Binder design against bacterial phosphoribosylglycinamide formyltransferase 1

A loop isoleucine, lying just after an aspartate and an arginine, is the landmark of this site on bacterial phosphoribosylglycinamide formyltransferase 1. The structures and binding effects described here are all computed, and none has been measured.

Target sequence: MSAVTRVGFCVSGNGHLFRAAACQAERLGIKPALVIAEARAASDLDEFCAARRIPFHRLDAGDRSAFDQQVDRLCIEAKLDLLALTFDRILSPELVAHYRGRIINVHVGLLPAFKGMNALEQATNAGVRFAGATIHEVTDDLDGGAVIAQCLIGVRREESPDSLGRRLFGSLRLMFLQVLAWYAAGRVEKDAQGRVWVNGAVYGELPISPAIEDGFPEDCR

Starting minibinder, 86 residues: MEFLTPKDKARVEALRELARRAEGEAPPLSPEDRGRIRLGLLYFVEGNPEAAERFLSQFPPGSITLEDVEIVAQTLASRRKYAKQL

Here is the predicted structure of the unmutated complex.
């Protein structure tokens, strides 16, 4: 067997995207090789990881220097192929350099629109008709790394940001799983202009582009 | 700013003061360079002044704008809000 794609996950919240990926790891062609959770992340993540023999570390961001040193050490020692962030903490410059081209982030917003902005709050306040989420590379440019995939939903009249976010999450979950599968298949490439393309993927479809190729069961087993 | 800690808010305010002193003097920078400045500011707000200095020292004094600071504050607040759901 060729190498299984070793993925590290940094989690600040409930870890719904991480859990979805871990539950389908074999189907995706990945191995969850490391989970770093900050202190406020869901308290049951350690039990979830232990049941699946996934290396797990909960770290306190109170001392930022110690926090960064521990994150850097754990990620570098894990020898990851990909680092996936659902993290509200910024990675150290050293770690970003070490994993250049192999770090992805989930941003709730249609980048580059609303770059550095709360896209869902603005969508409801500004009356935009569409909102979405972006998975992009992490670089030394704030939210400026290459877009890998985006998903889109229509905004309902008088919809709250919370309602909008909940409806968006379904598409975001599918997109996240598919992106991981594309990385595991070695299909993610960069063109001469630094843009990311997925070989063989279909572009121009809604609500997720590039188009989802696997039905990914909603059930987590 | 409801998702920012008091320390975050204090650091954001310190950055606003710095940007005000440079108002009207900021050189035009590429979007990429502007993004690098904003990343440096985010390091500062999150309590990593060493990383902030390494990024910001690459640019002339007075390169920080009020717009940069507001985008950074909004980015951090948004990340903290949505990270719980992801």
């Amino acid at each position: 067997m060729s190498a299984v794609t070793r993925v590290g996950f940094c989690v600040s919240g409930n870890g719904h995207l991480f859990r979805a990926a871990a539950c389908q790891a074999e189907r995706l062609g990945i191995k969850p090789a490391l989970v770093i959770a900050e202190a406020r992340a869901a308290s049951d993540l350690d039990e979830f990881c232990a049941a699946r023999r996934i290396p797990f570390h909960r770290l306190d961001a109170g001392d930022r220097s110690a926090f960064d040193q521990q994150v850097d050490r754990l990620c570098i020692e894990a020898k990851l192929d990909l680092l996936a962030l659902t993290f509200d903490r910024i990675l150290s410059p050293e770690l970003v350099a070490h994993y250049r081209g192999r770090i992805i982030n989930v941003h709730v917003g249609l980048l580059p629109a609303f770059k550095g902005m709360n896209a869902l709050e603005q969508a409801t306040n500004a009356g935009v008709r569409f909102a979405g989420a972006t998975i992009h590379e992490v670089t030394d440019d704030l939210d400026g790394g290459a877009v890998i995939a985006q998903c889109l939903i229509g905004v309902r009249r008088e919809e709250s940001p919370d309602s909008l976010g909940r409806r968006l999450f379904g598409s975001l979950r599918l997109m996240f799983l598919q992106v991981l599968a594309w990385y595991a298949a070695g299909r993610v490439e960069k063109d001469a202009q630094g843009r990311v393309w997925v070989n063989g993927a279909v572009y121009g479809e809604l609500p997720i582009s590039p188009a989802i190729e696997d039905g990914f069961p909603e059930d987590c087993r | 700013m409801e998702f920012l800690t008091p320390k975050d808010k204090a650091r954001v305010e310190a950055l606003r003061e710095l940007a005000r002193r440079a108002e009207g003097e900021a050189p035009p920078l590429s979007p990429e360079d502007r993004g690098r400045i904003r990343l440096g500011l985010l390091y500062f707000v999150e309590g990593n002044p060493e990383a902030a200095e390494r990024f910001l020292s690459q640019f002339p004094p007075g390169s920080i704008t009020l717009e940069d600071v507001e985008i950074v504050a909004q980015t951090l607040a948004s990340r903290r809000k949505y990270a719980k759901q992801l």

That isoleucine is the target's Ile90, and the binder's second helix lies across it. The binder's fourth helix runs past the target's Asp88 and Gly116 toward Asn14. Each variant is made from the running best, initially the starting design, and compared with it.

L86N is strongly disfavored by the calculation. The binder's terminal Leu86 rests among the target's Leu17, Thr86, Val106 and Phe169, with backbone hydrogen bonds to His16 and Leu17. With asparagine, the binder cannot be placed reliably, probably because a polar amide suits this largely hydrophobic pocket poorly.

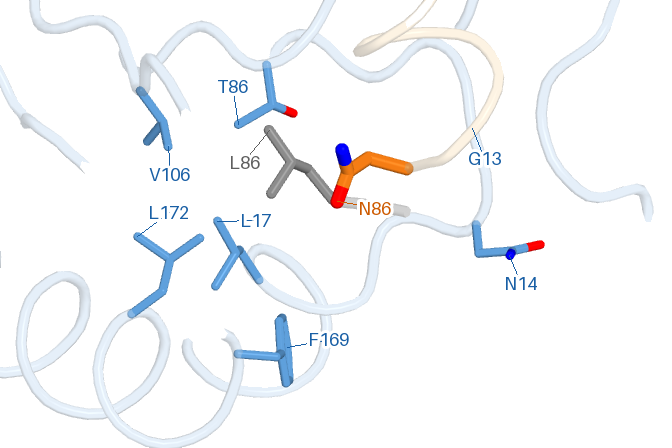
L86N near the target's Leu17, Thr86, Val106 and Phe169, with the old side chain gray, the new one orange and target residues blue. Throughout, dashed lines are the polar contacts of just the one model drawn; some don't hold up in repeat predictions, and the text doesn't count them.

F55L with L86N is computed to be very unfavorable. The binder's Phe55 originally touches the target's Pro93 and Asp140, and the variant has no dependable placement. Since L86N does this alone, little can be learned about F55L.

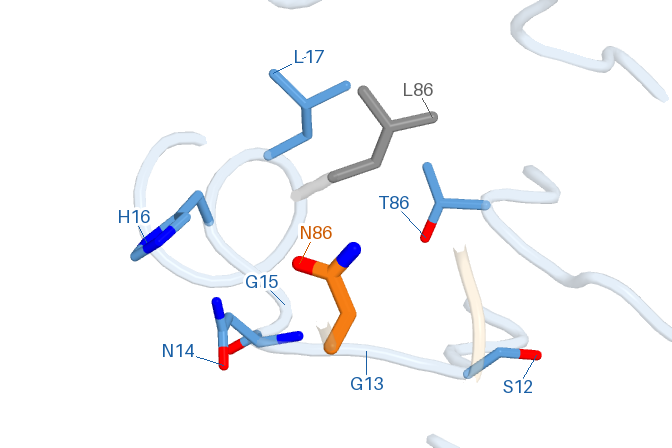
L86N near the target's Asn14, His16, Leu17 and Thr86, with the variant overlaid on the earlier design's pose.

For G47Y with R79Y, the predicted effect is negative. The binder's loop residue Gly47 only grazes the target's Arg64, while Arg79 meets the target's Asp88 and forms a salt bridge with Asp143. The variant's position is uncertain. Lost charge pairing or lost loop flexibility could be responsible.

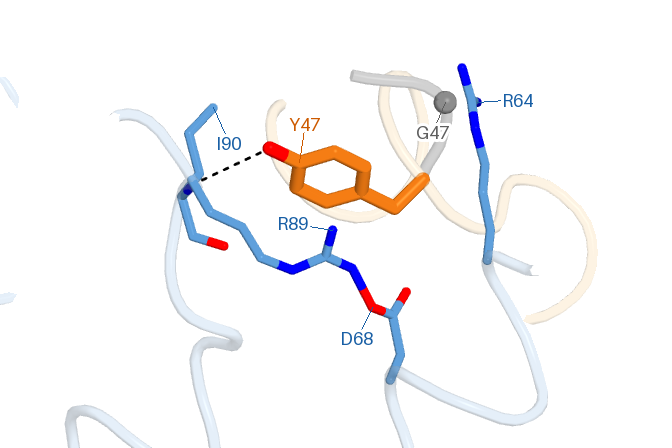
G47Y near the target's Arg64, Asp68, Arg89 and Ile90.

R54Q with Q85F is favored by the calculation and becomes the running best. In the third helix, position 54 trades a salt bridge with the target's Glu94 for contact with Pro93. Gln85 only brushed the target's His16 and Phe169, whereas Phe85 lies against Gly165, where the lack of a side chain may leave room for a ring. The binder's Lys84 also gains a salt bridge to the target's Asp162, though Thr75 loosens its hold on the target's Gly116. Neither replacement can be credited alone.

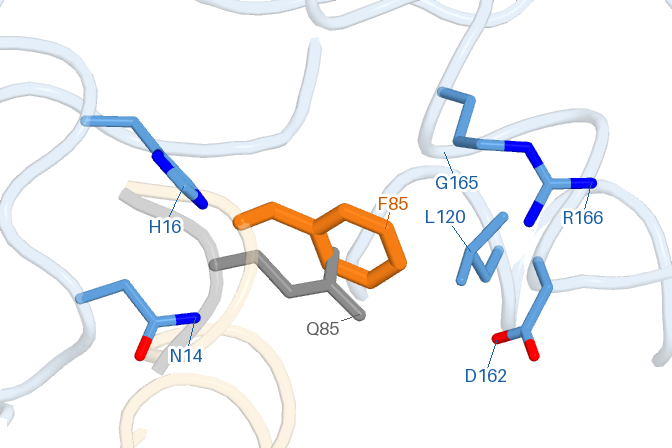
Q85F near the target's His16, Asp162, Gly165 and Arg166.

With L39I and Q74V, the modelled interaction gets much weaker. The binder's Ile39 keeps leucine's contacts with the target's Ile90 and Leu142 but shifts from Asp140 to Asp141. Val74 hardly reaches the target's Gly116, which Gln74 touched. The binder's Gly35 and Arg38 both lose the target's Leu142. Both new side chains branch near the backbone, which may sit poorly in these helices.

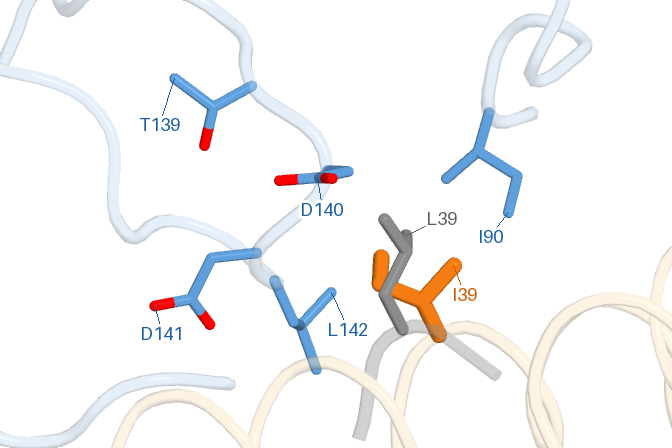
L39I near the target's Ile90, Asp140, Asp141 and Leu142.

K84G with L86F is computed to be unfavorable. Gly84 keeps a backbone hydrogen bond to the target's Asn14 but loses the salt bridge to Asp162. Phe86 adds contacts with the target's Leu17 and Leu172 while giving up the backbone bond to Leu17, and the binder's second helix lets go of the target's Leu142. The fuller pocket apparently does not offset these losses.

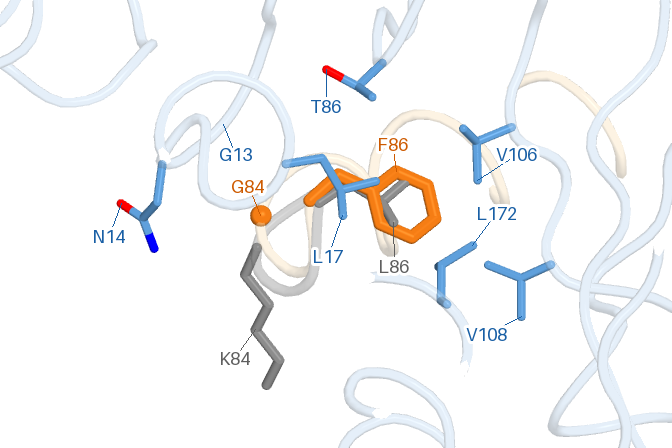
L86F and K84G near the target's Asn14, Leu17, Val106, Val108 and Leu172.

The calculation disfavors G35R with A83S. Arg35 forms a salt bridge to the target's Asp141 in place of glycine's backbone hydrogen bond to Leu142, and the binder's Arg38 loses Leu142 too. Ser83 keeps alanine's contact with the target's Ser12 and adds a hydrogen bond to Arg40. The close approach that glycine allows may be worth more than the new polar contacts.

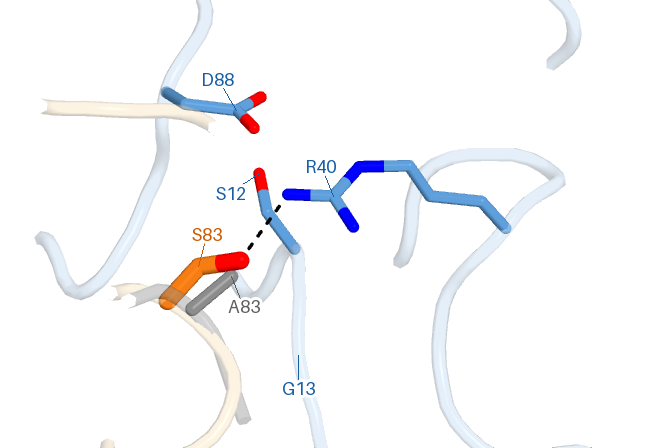
A83S near the target's Ser12, Gly13, Arg40 and Asp88.

Q54V with R80W has a large negative predicted effect. The binder's Gln54 had touched the target's Pro93, and Arg80 had lain against the target's Asp88, near the like-charged Arg89. No trustworthy arrangement emerges for the variant, so contacts cannot show which replacement is responsible.

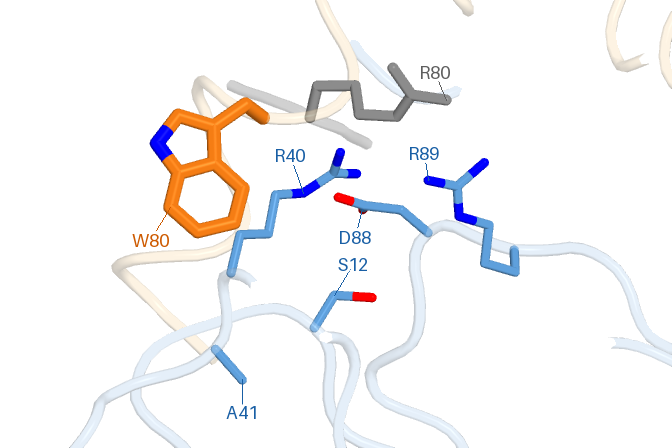
R80W near the target's Arg40, Asp88 and Arg89.

E32L with Y82R makes the modelled interaction far weaker. Leu32 makes firmer contact with the target's Asp141 than glutamate did. The binder's Tyr82 had nestled against the target's Val108, Asn118 and Leu120, while Arg82 instead hydrogen-bonds to the backbone of Phe87 and Val106. Putting a charge where a ring met hydrophobic side chains is a plausible cost.

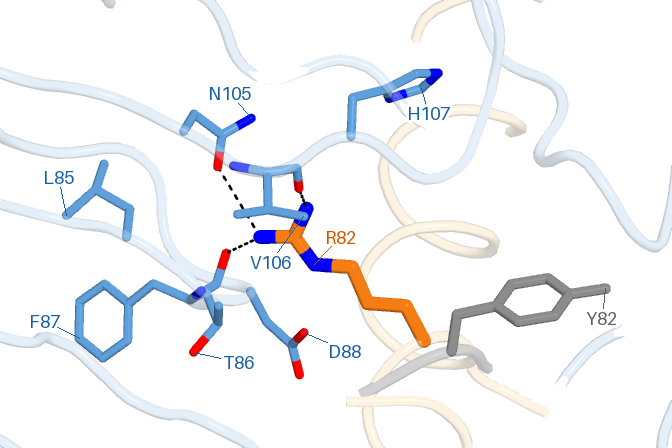
Y82R near the target's Phe87, Val106 and His107.

R36E with L39R is heavily disfavored by the calculation. The binder's Arg36 had a salt bridge to the target's Asp140, and Leu39 touched Asp140, Ile90 and Leu142. The variant's placement is unreliable. Glu36 would be expected to repel the aspartate, and arginine may be too long for position 39.

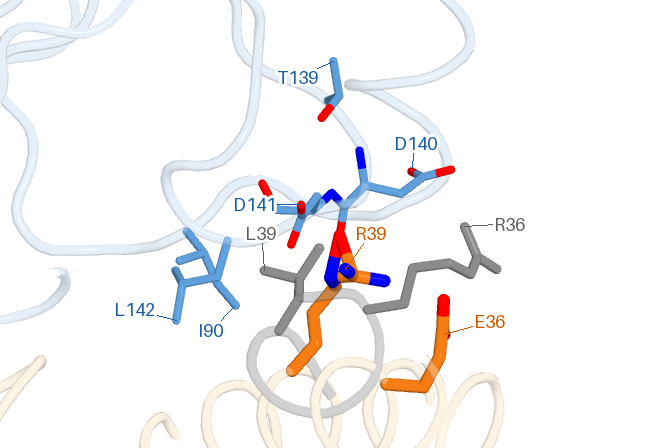
L39R and R36E near the target's Ile90, Asp140 and Leu142.

For I71R with S78R, the predicted effect is strongly negative. Arg71 only skims the target's Lys115, which isoleucine rested against. Arg78 loses serine's hydrogen bond to the target's Asn118 and scarcely reaches His107. Long, positive side chains seem ill suited to this close fit beside a lysine.

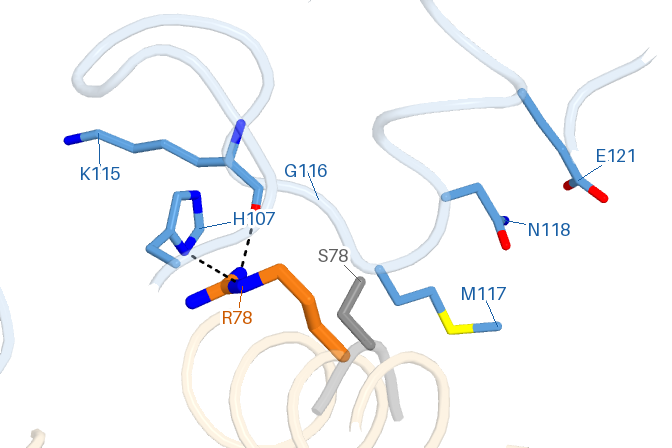
S78R near the target's His107, Lys115 and Asn118.

R80Y with Y82E is computed to be highly unfavorable. The variant does not settle into a credible position. It removes the binder's arginine beside the target's Asp88 and again swaps a charge for the ring beside the target's Val108 and Leu120, and either could explain the result.

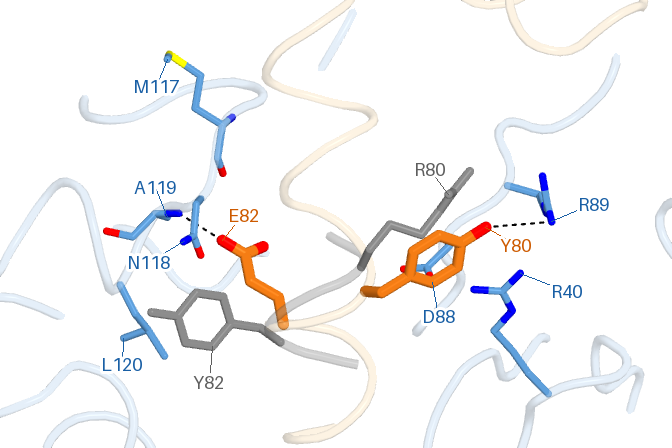
Y82E and R80Y near the target's Arg40, Asp88, Asn118 and Leu120.

With T75L and L76K, the modelled interaction gets stronger, and this variant becomes the running best. Both old side chains made only glancing contact. Leu75 now leans on the target's Gly116 and Leu142, and Lys76 forms a salt bridge and a hydrogen bond to the backbone at the target's Asp88, despite the nearby Arg89. Each appears to match the chemistry it faces, though their contributions cannot be separated.

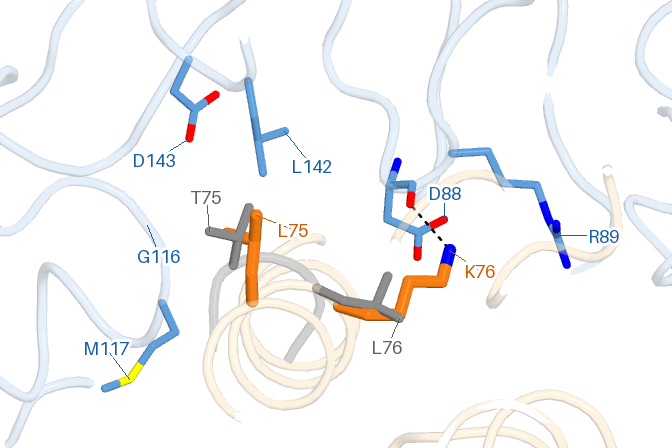
T75L and L76K near the target's Asp88, Arg89, Gly116 and Leu142.

R11N with R80W is computed to be very unfavorable. Position 11, in the first helix, has no lasting target contact before or after. The binder's Arg80 by now has a salt bridge to the target's Asp88 and a backbone hydrogen bond to Arg40, and Trp80 loses both, merely resting against Arg40. The binder's Arg79 also loses its bridge to the target's Asp143. R80W is the likelier cause, consistent with the earlier aromatic replacements there.

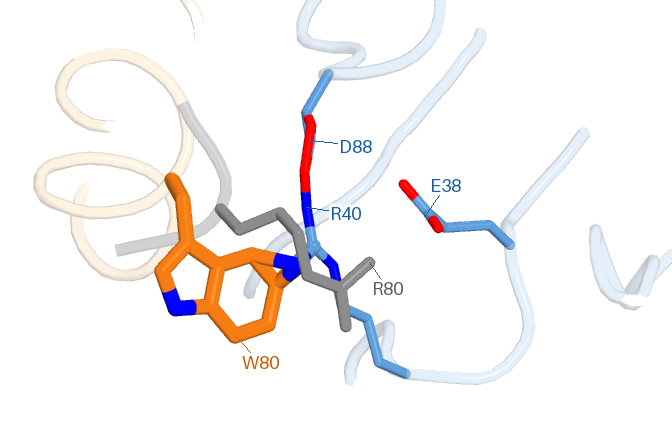
R80W near the target's Glu38, Arg40 and Asp88.

T5Q with E46P is strongly disfavored by the calculation. The binder's Thr5 makes no stable target contact, but Glu46 touches the target's Arg89 and hydrogen-bonds to the Ile90 backbone. The variant cannot be positioned with confidence. Proline cannot supply that side-chain bond and may distort the end of the second helix.

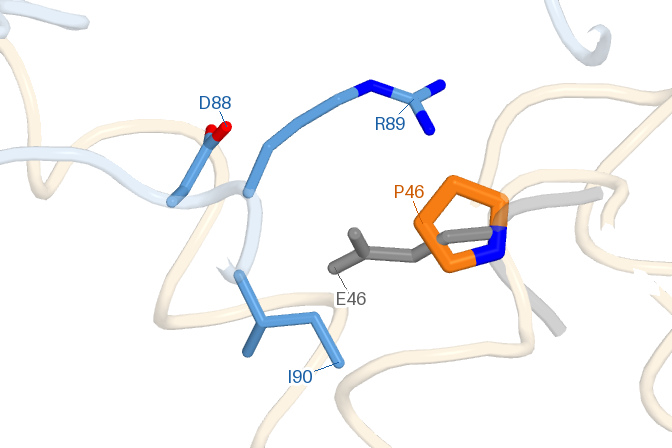
E46P near the target's Asp88, Arg89 and Ile90, with the variant overlaid on the earlier design's pose.

For L39N, the predicted effect is positive, and it becomes the running best. Asn39 keeps leucine's contact with the target's Asp140 and gives up Leu142. The binder's Glu46 regains contact with the target's Ile90, while Tyr82 loses the target's Glu121. A small polar side chain may suit the neighboring aspartate, but the contacts do not clearly explain the gain.

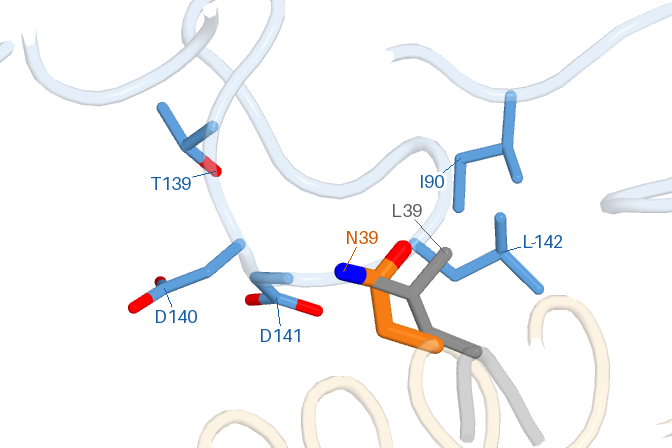
L39N near the target's Ile90, Asp140 and Leu142.

The best design overall carries L39N, R54Q, T75L, L76K and Q85F. Its predicted binding is far better than that of the starting design, and its interface is modelled with confidence.

Final sequence: MEFLTPKDKARVEALRELARRAEGEAPPLSPEDRGRIRNGLLYFVEGNPEAAEQFLSQFPPGSITLEDVEIVAQLKASRRKYAKFL

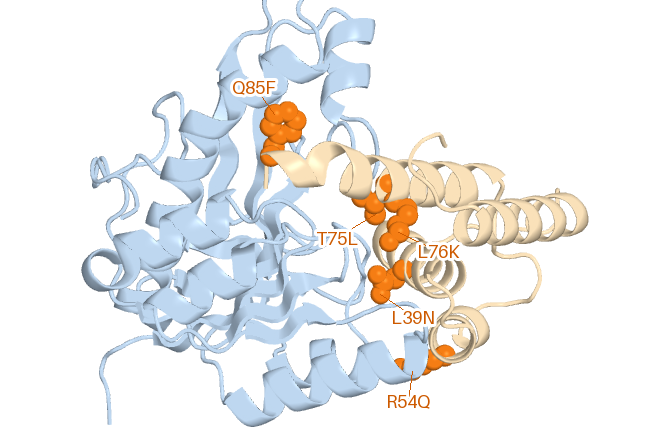
The final complex, with the target pale blue, the binder pale orange and the side chains that differ from the start as orange spheres.

The predictions favor a hydrophobic side chain at binder position 86, with leucine in the pocket at the target's Thr86, Val106 and Val108, and a small polar asparagine at position 39 beside the target's Asp140. These are the only preferences tested singly.

The combined replacements suggest keeping rings at binder positions 82 and 85, against the target's Leu120 and Gly165 respectively, and leucine at 75 between the target's Gly116 and Leu142. Positive side chains are favored facing the target's aspartates: binder Arg36 at Asp140, Lys76 and Arg80 at Asp88, Arg79 at Asp143, and Lys84 at Asp162. The binder's Leu42, Tyr43 and Glu46 cover the target's Ile90, and small side chains at binder positions 35 and 78 preserve backbone and polar contacts.

The predictions argue against asparagine at binder position 86 and, less certainly, against a charge at 82, an aromatic ring at 79 or 80, an acid at 36, proline at 46, and arginine at 35, 39, 71 or 78.